Engineer: The target is VapC, a bacterial ribonuclease. Which part of it does the design cover?

Analyst: A mostly helical surface with neighbouring loops, where hydrophobic patches lie among arginines. Nothing here is measured: structures and outcomes alike come from computational prediction.

Engineer: The target sequence is: MAVSVSRKILLDTNVFIDYLRLGSHADSVSGRAHQAIRFLSSVVLMELRLGADTVPRRRAVDRIKGAFPAQRLIAPAPDLFDRAGVVFRALHGDGRGLRDRLGVVNDLLIALTAWRIGATVVTANVDEFTRIRRHLPGLSVAPPSP

The starting design, a 78-residue minibinder, is: GMGGYTAEEINERLGFHVVTTLEWAGPRKARPFLRNLARFAASFAEDASPEERREVARIFRYQARELRRLAREMLAAQ

In silico complex, binder last:
């Protein structure tokens, strides 16, 4: 039997939000769940920062950011923005309504980044990432710990 | 085993959880967050020996006291 290698995971924004609001998913966020090397997407960080509307909330986001070493904070590569346009058209037919679907673009960039680095997307919105997976062969998606 | 973590590492992870969630959600969430803190602590003890379980319990009790103390300080500062 092969020795289990630590998996890479990339946590979706909704996992962090549930964690911050409810204390849920603590094992996925910082514990031993998934037996994983955790990455923080710059897209996820941006979305967390947008929600931090008080000084204490900004400190909480700073703590989450600071829990990741620099090499685990990852931005989508430039070519993945191009590919996001291709996948968006495959999902929605054309580019109409892009402004109204900015959340979809963020999900695509999160998924494409995970796919590129071989990470599992850990998300409370499994259905959405499963739809994206149809266009990204090999993308792994999992729900968070309770 | 304690999930491959030392007691010091577990204490740091529980402390991070306490401060981060209280800062975001506010001190009025302290009581419901104690239950989530207990669940998080227990996750480190799934394969633990009786001695390791006692160590995790000690860490939990320390951080539960810290959670209550920080919540009181936050309320007093309002």
């Amino acid at each position: 039997m092969a020795v289990s290698v630590s998996r890479k995971i990339l946590l979706d924004t909704n996992v962090f939000i549930d964690y911050l609001r409810l204390g849920s998913h603590a094992d996925s966020v910082s514990g031993r769940a998934h037996q994983a090397i955790r990455f923080l997407s710059s897209v996820v960080l941006m979305e967390l920062r947008l929600g931090a509307d008080t000084v204490p909330r900004r400190r909480a986001v700073d703590r989450i950011k600071g829990a990741f070493p620099a090499q685990r904070l990852i931005a989508p590569a430039p070519d993945l923005f191009d590919r996001a346009g291709v996948v968006f058209r495959a999902l929605h037919g054309d580019g109409r309504g892009l402004r109204d679907r900015l959340g979809v673009v963020n999900d695509l960039l999160i998924a494409l980044t995970a796919w590129r680095i071989g990470a599992t997307v850990v998300t409370a919105n499994v259905d959405e990432f499963t739809r994206i997976r149809r266009h990204l062969p090999g993308l792994s998606v999992a729900p968070p710990s309770p | 085993g304690m999930g491959g973590y030392t007691a010091e590492e577990i204490n740091e992870r529980l402390g991070f959880h306490v401060v981060t969630t209280l800062e975001w959600a506010g001190p009025r969430k302290a009581r419901p967050f104690l239950r989530n803190l207990a669940r998080f602590a227990a996750s480190f003890a799934e394969d633990a020996s009786p001695e390791e379980r006692r160590e995790v319990a000690r860490i939990f009790r320390y951080q539960a006291r810290e959670l209550r103390r920080l919540a009181r300080e936050m309320l007093a500062a309002q």

Each round applies swaps to the binder that is the current lead. Is it a worse binder after R13I, F16V and E23Y?

Analyst: Yes, it is predicted to bind far worse, with no reliable placement on the target. All three sit in the binder's first helix. Originally, R13 hydrogen-bonds to the target's S30 backbone, F16 rests against its R63, I64 and A67, and E23 forms a salt bridge with its R63. The swaps remove two charges and a ring together, so none can be singled out.

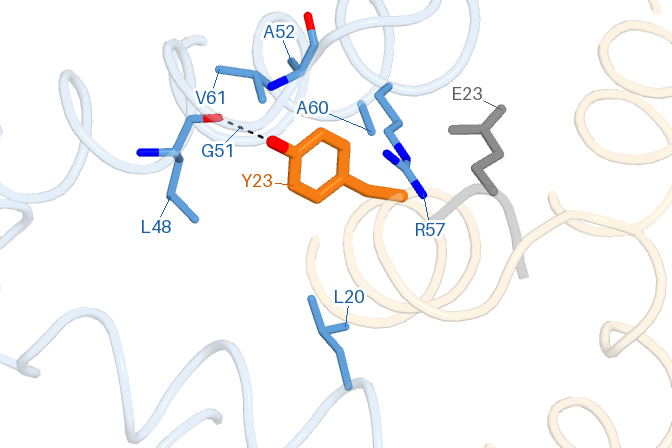
E23Y near the target's L20, R57 and A60, with the old side chain gray, the new one orange and target residues blue. Here and below, any dashes link polar atoms that lie close in one sampled model; a bond that most other predictions lack is treated as absent in the text.

Engineer: What consequence do F16V, F33Q and E46D have for binding?

Analyst: Predicted binding becomes much weaker, and the pose is uncertain. In the lead's second helix, F33 covers the target's R21, L22 and G23, while E46 pairs with its R32. Giving up two aromatic rings probably costs hydrophobic burial.

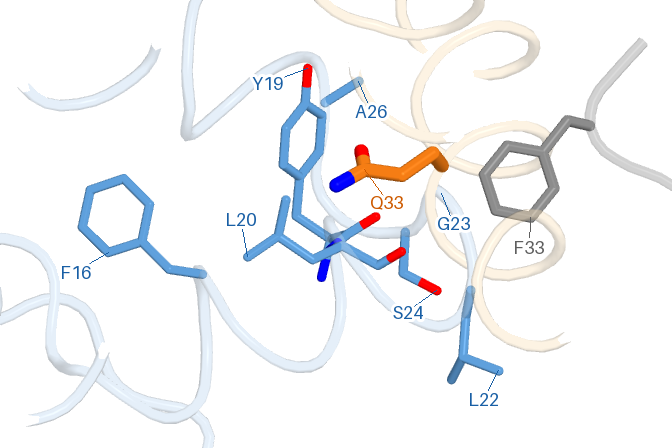
F33Q laid onto the earlier design's pose, near the target's L22 and G23.

Engineer: I'm deciding whether to order F16L, F40L and E46P. Better or worse than the current lead?

Analyst: Far worse in the prediction, again without a dependable pose. Binder F40 normally lies across the target's A26, D27 and G31. Leucine lacks its flat face, while proline cannot keep the salt bridge at binder position 46 and may distort the helix.

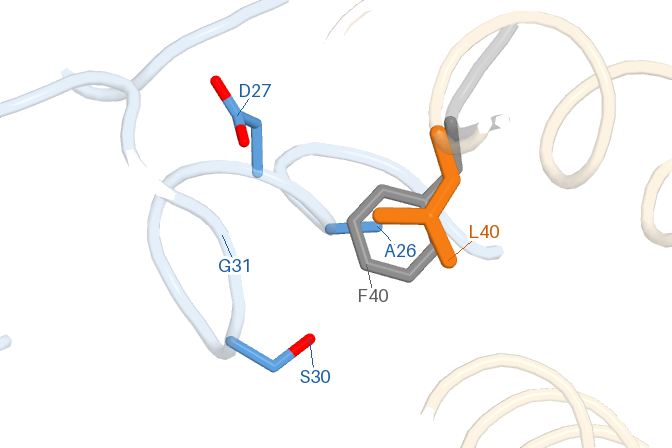
F40L beside the target's A26, D27, S30 and G31.

Engineer: Does the binder do worse with A25V, N36M and S43E?

Analyst: Yes, modelled binding falls sharply. Binder V25 sits closer against the target's R21 than alanine does, but M36 loses asparagine's hydrogen bond to the target's L22 backbone, and E43 loses the backbone bond to its R32. Binder Y5 also lets go of the target's G31 backbone. The extra packing apparently cannot repay those bonds.

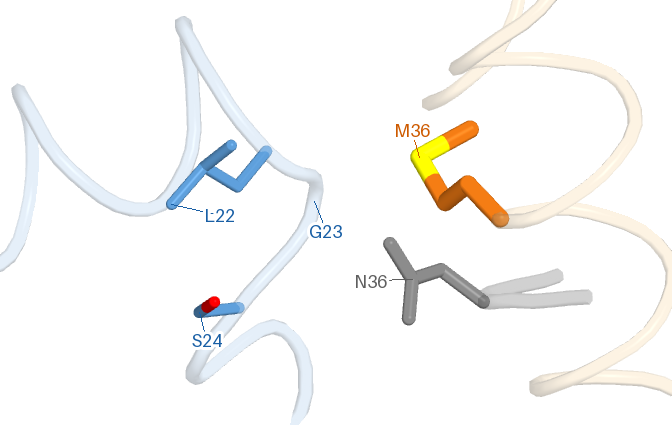
N36M beside the target's L22, G23 and S24.

Engineer: What do R13P, E23R and S43R do to binding?

Analyst: It is expected to become much weaker, and no convincing complex emerges. Proline may disrupt the binder's first helix, and the new arginines occupy positions that face the target's R63 and R32, inviting repulsion.

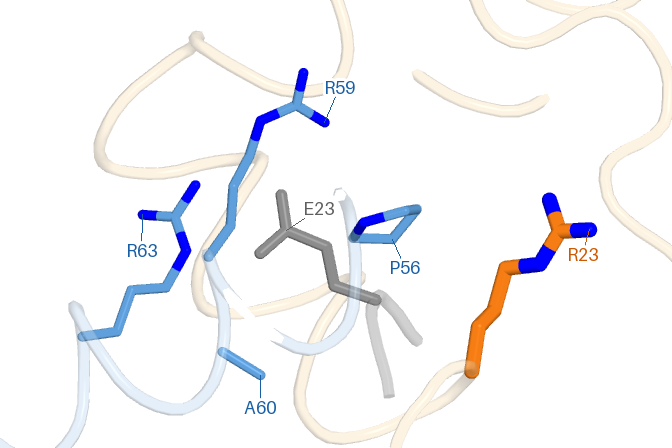
E23R laid onto the earlier design's pose, near the target's R59 and R63.

Engineer: Would F16Y, F44E and E46V be a better or worse order?

Analyst: Much worse, by prediction. Binder Y16 hydrogen-bonds to the backbone of the target's R63 and I64 but stops packing against I64 and A67. Binder position 44, previously peripheral, now puts a negative charge near the target's D27, and V46 abandons the salt bridge to its R32. Each could contribute.

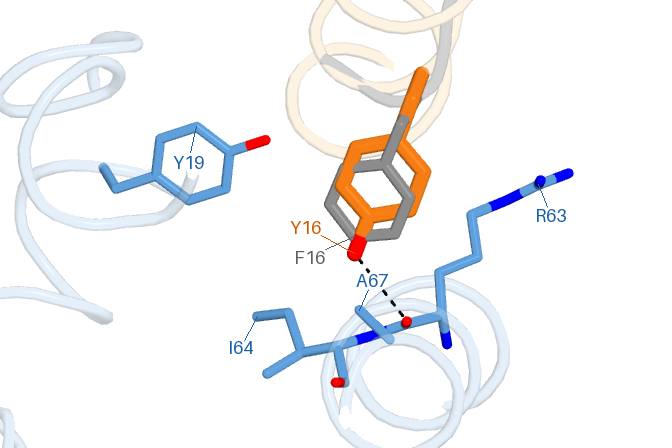
F16Y beside the target's R63, I64 and A67.

Engineer: Is it a poorer binder after F16M, E23D and W24Q?

Analyst: Yes, far poorer in the model, with no trustworthy pose. Binder W24 normally fills a pocket lined by the target's L20, R21, G51, A52, R57, A60 and V61. A smaller, polar glutamine seems ill suited there, though this round cannot separate the swaps.

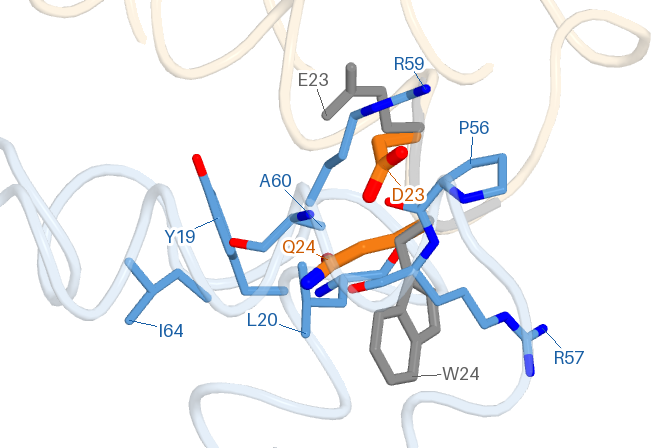
W24Q and E23D laid onto the earlier design's pose, near the target's L20, P56 and R59.

Engineer: How do F16L, F33Y and S43N affect binding?

Analyst: Predicted binding weakens. Of their former target partners, binder L16 keeps only R63 and Y33 only L22. Binder N43 touches the target's D27 instead of bonding to its R32. Added packing elsewhere, on the target's R21 and P146, does not appear to compensate.

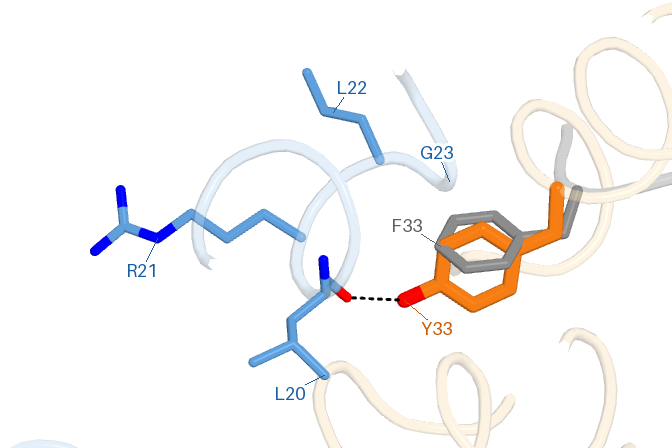
F33Y beside the target's R21, L22 and G23.

Engineer: Suppose I order A25H alone. Better or worse?

Analyst: Worse; computed binding drops. At this spot in the binder's first helix, alanine and histidine both merely graze the target's L20 and R21, so the contacts don't explain it.

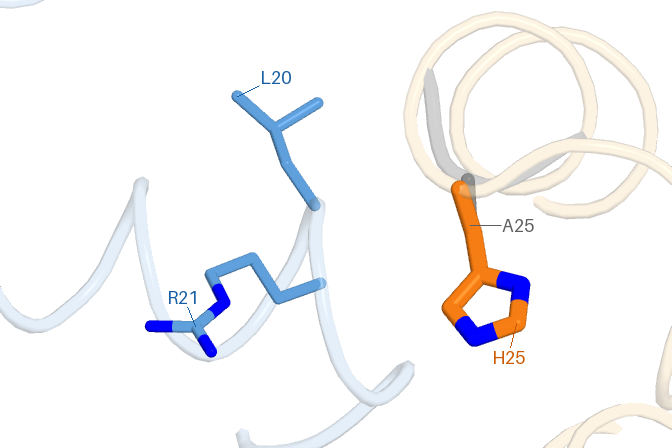
A25H beside the target's L20 and R21.

Engineer: Do F16Y, F40N and F44W leave it binding worse?

Analyst: Yes, predicted binding is far worse. Binder Y16 again trades packing on the target's I64 and A67 for backbone hydrogen bonding, here to R63. Binder N40 retains only the target's A26, and W44 just brushes its D27. Lost hydrophobic coverage is a plausible cause.

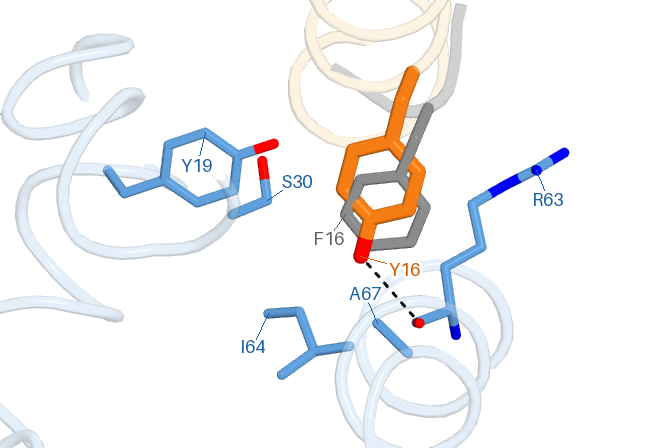
F16Y near the target's Y19, R63, I64 and A67.

Engineer: What consequence does W24Q have by itself?

Analyst: Modelled binding becomes much weaker, and the pose is no longer reliable. This isolates binder position 24. Glutamine probably cannot replace the ring buried between the target's L20, R57 and A60, which suggests an anchor.

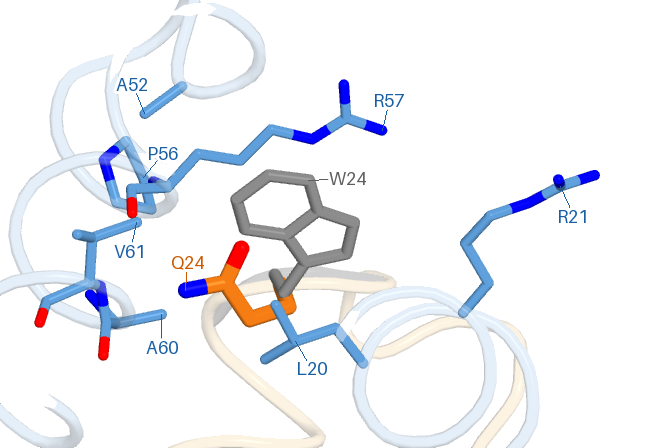
W24Q laid onto the earlier design's pose, near the target's L20, R57 and A60.

Engineer: I'm considering E23N, R39V and F44R. Better or worse than the lead?

Analyst: Predicted to be far worse, with the placement unresolved. Binder N23 has no charge to offer the target's R63. Binder R39 starts with little contact, near the target's P146, while position 44 lies near its R32 and could meet repulsion as arginine.

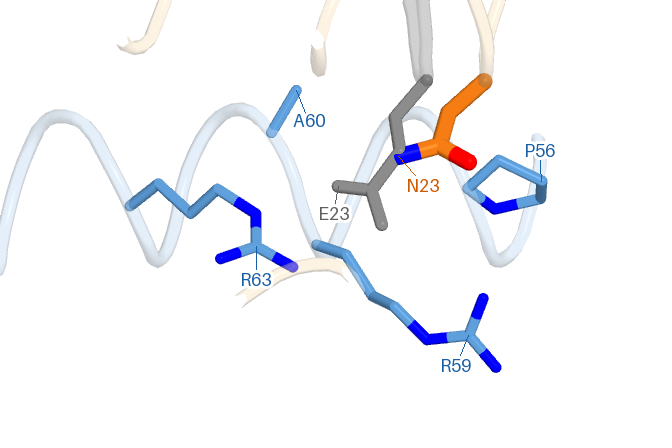
E23N laid onto the earlier design's pose, near the target's R59 and R63.

Engineer: Is the binder worse with just E23W?

Analyst: Yes, much worse by prediction, and no pose is dependable. The lead's glutamate rests on the target's P56 and pairs with its R63. Tryptophan removes the charge and adds bulk, and either might matter.

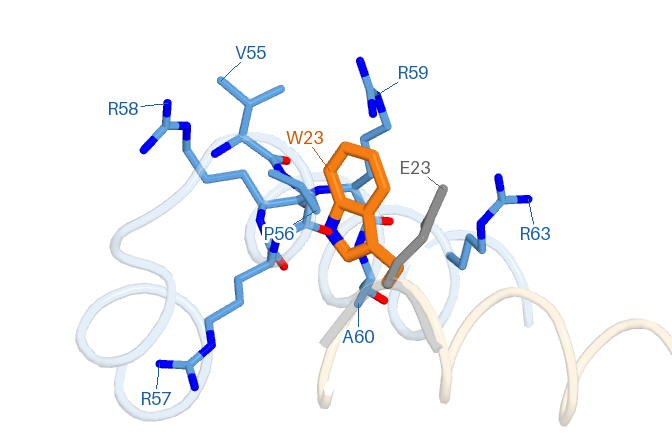
E23W laid onto the earlier design's pose, near the target's P56, R59 and R63.

Engineer: What follows from E23F, F40N and F44W?

Analyst: Binding is expected to weaken. Binder F23 lies against the target's P56, R59, A60 and R63, so a ring can fit, but the salt bridge is gone. Binder N40 hardly reaches the target's A26, and W44 makes no lasting contact.

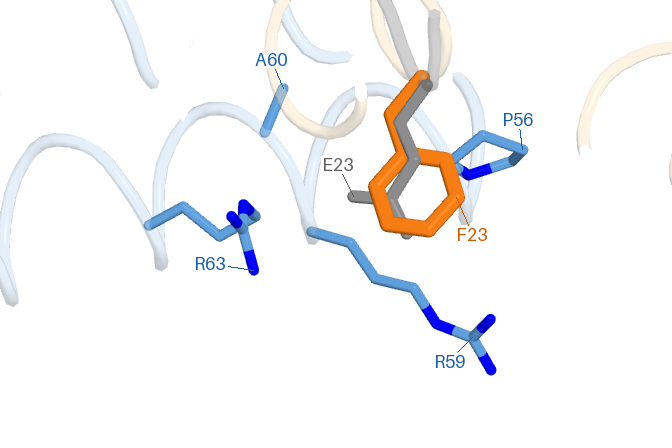
E23F beside the target's P56, R59, A60 and R63.

Engineer: And if I order E23D alone, is that better or worse?

Analyst: Better; predicted binding improves, and this becomes the current lead. Binder D23 still touches the target's P56 and now forms salt bridges with both R59 and R63. The shorter acid seems better placed between them, so its earlier loss alongside W24Q probably reflects the accompanying swaps.

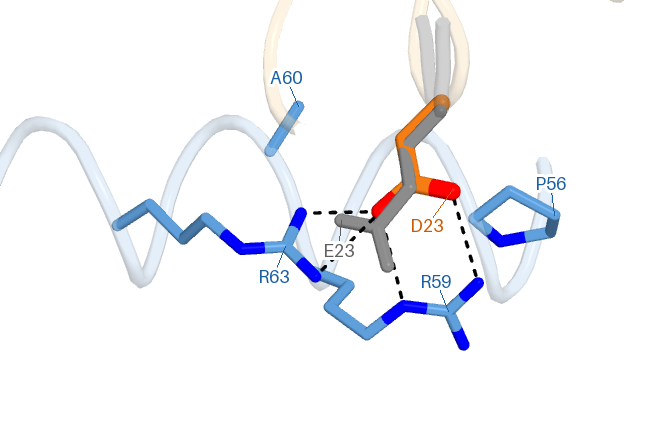
E23D beside the target's P56, R59 and R63.

Engineer: Does that lead bind worse after H17F, W24Y and P32V?

Analyst: No, it is predicted to bind better, and all three carry forward. Binder F17 keeps histidine's packing on the target's Y19 and G23 and adds A26. Binder Y24 stays in the pocket but no longer reaches the target's G51, A52 or V61, while V32 skims its L22. Binder T20 and K29 gain hydrogen bonds to the target's Y19 and R21 backbone, respectively. The credit belongs to the combination.

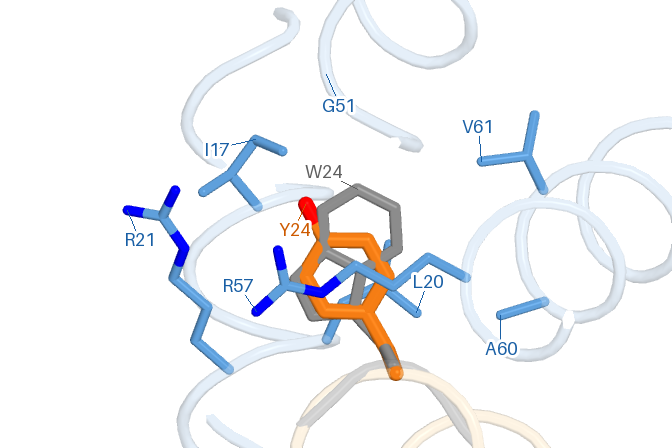
W24Y among the target's L20, R21, R57 and A60.

Engineer: What consequence do G3N, Y24F and F33Y have?

Analyst: Computed binding becomes weaker, so the lead stays. Binder loop position 3 remains marginal near the target's R32, and F24 keeps tyrosine's contacts. Binder Y33 loses the target's R21 and G23, and K29 loses its hydrogen bond. Those losses may contribute, but no swap is isolated.

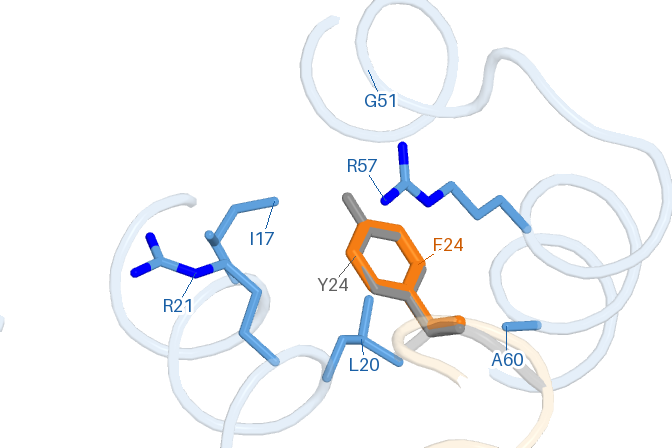
Y24F among the target's L20, R21, R57 and A60.

Engineer: I'm weighing Y5F, Y24W and F33L. Better or worse than the current lead?

Analyst: Better in the prediction, making this the new lead. Binder W24 regains the target's G51, A52 and V61 and also reaches I17. In the binder's opening loop, F5 packs against the target's G31 and R32, giving up the hydrogen bond to G31. Binder L33 touches only the target's L22, D23 loses its bridge to the target's R63, and K29 again loses its bond. Fuller occupation of the pocket may outweigh these losses, though that is an inference.

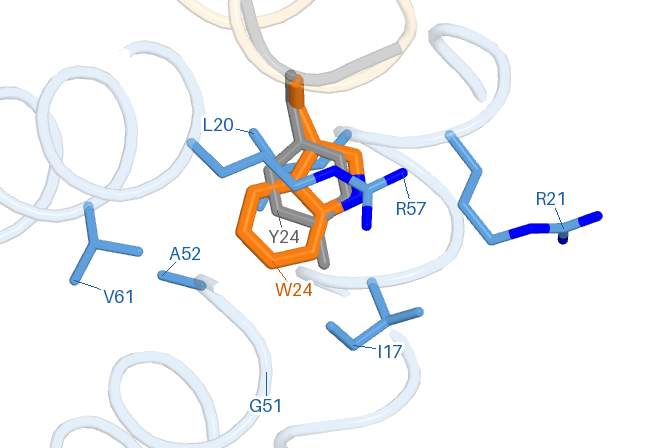
Y24W among the target's I17, L20, G51, A52 and V61.

Engineer: Which design is best overall?

Analyst: That one, carrying Y5F, H17F, E23D, P32V and F33L, with tryptophan restored at position 24. It is predicted to bind far better than the start, with a confidently modelled interface.

Its sequence is: GMGGFTAEEINERLGFFVVTTLDWAGPRKARVLLRNLARFAASFAEDASPEERREVARIFRYQARELRRLAREMLAAQ

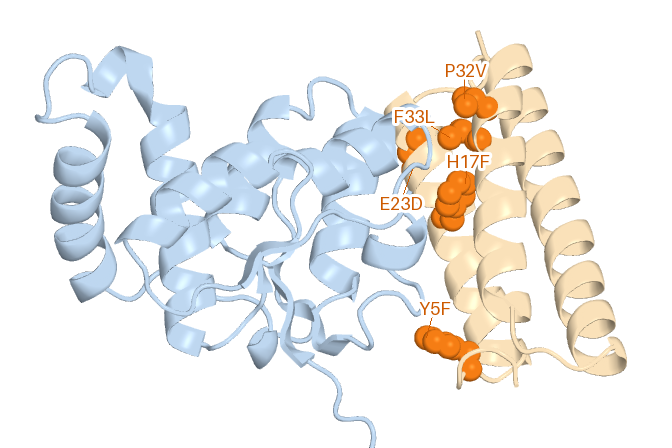
The whole final complex, with the target pale blue, the binder pale orange and side chains that differ from the start as orange spheres.

Engineer: So what does this target want from a binder?

Analyst: The predictions favor an aromatic anchor at binder position 24, with tryptophan filling the pocket around the target's L20, A52 and V61 most fully. Beside it they favor a short acid, D23, facing the target's R59 and R63.

The best design also has phenylalanine at binder positions 16, 17 and 40, covering the target's I64, Y19 and A26 patches, and at position 5 against its R32. Leucine at binder position 33 suffices for the target's L22. Binder R13, N36 and S43 supply hydrogen bonds involving backbone atoms, T20 bonds to the target's Y19, and D47 pairs with its R32.

The predictions argue against glutamine at binder position 24, tryptophan at 23 and histidine at 25. Less certainly, since these come only in combinations, they disfavor replacing the binder's F16 or F40, putting proline in its helices, and placing like charges opposite the target's arginines or D27.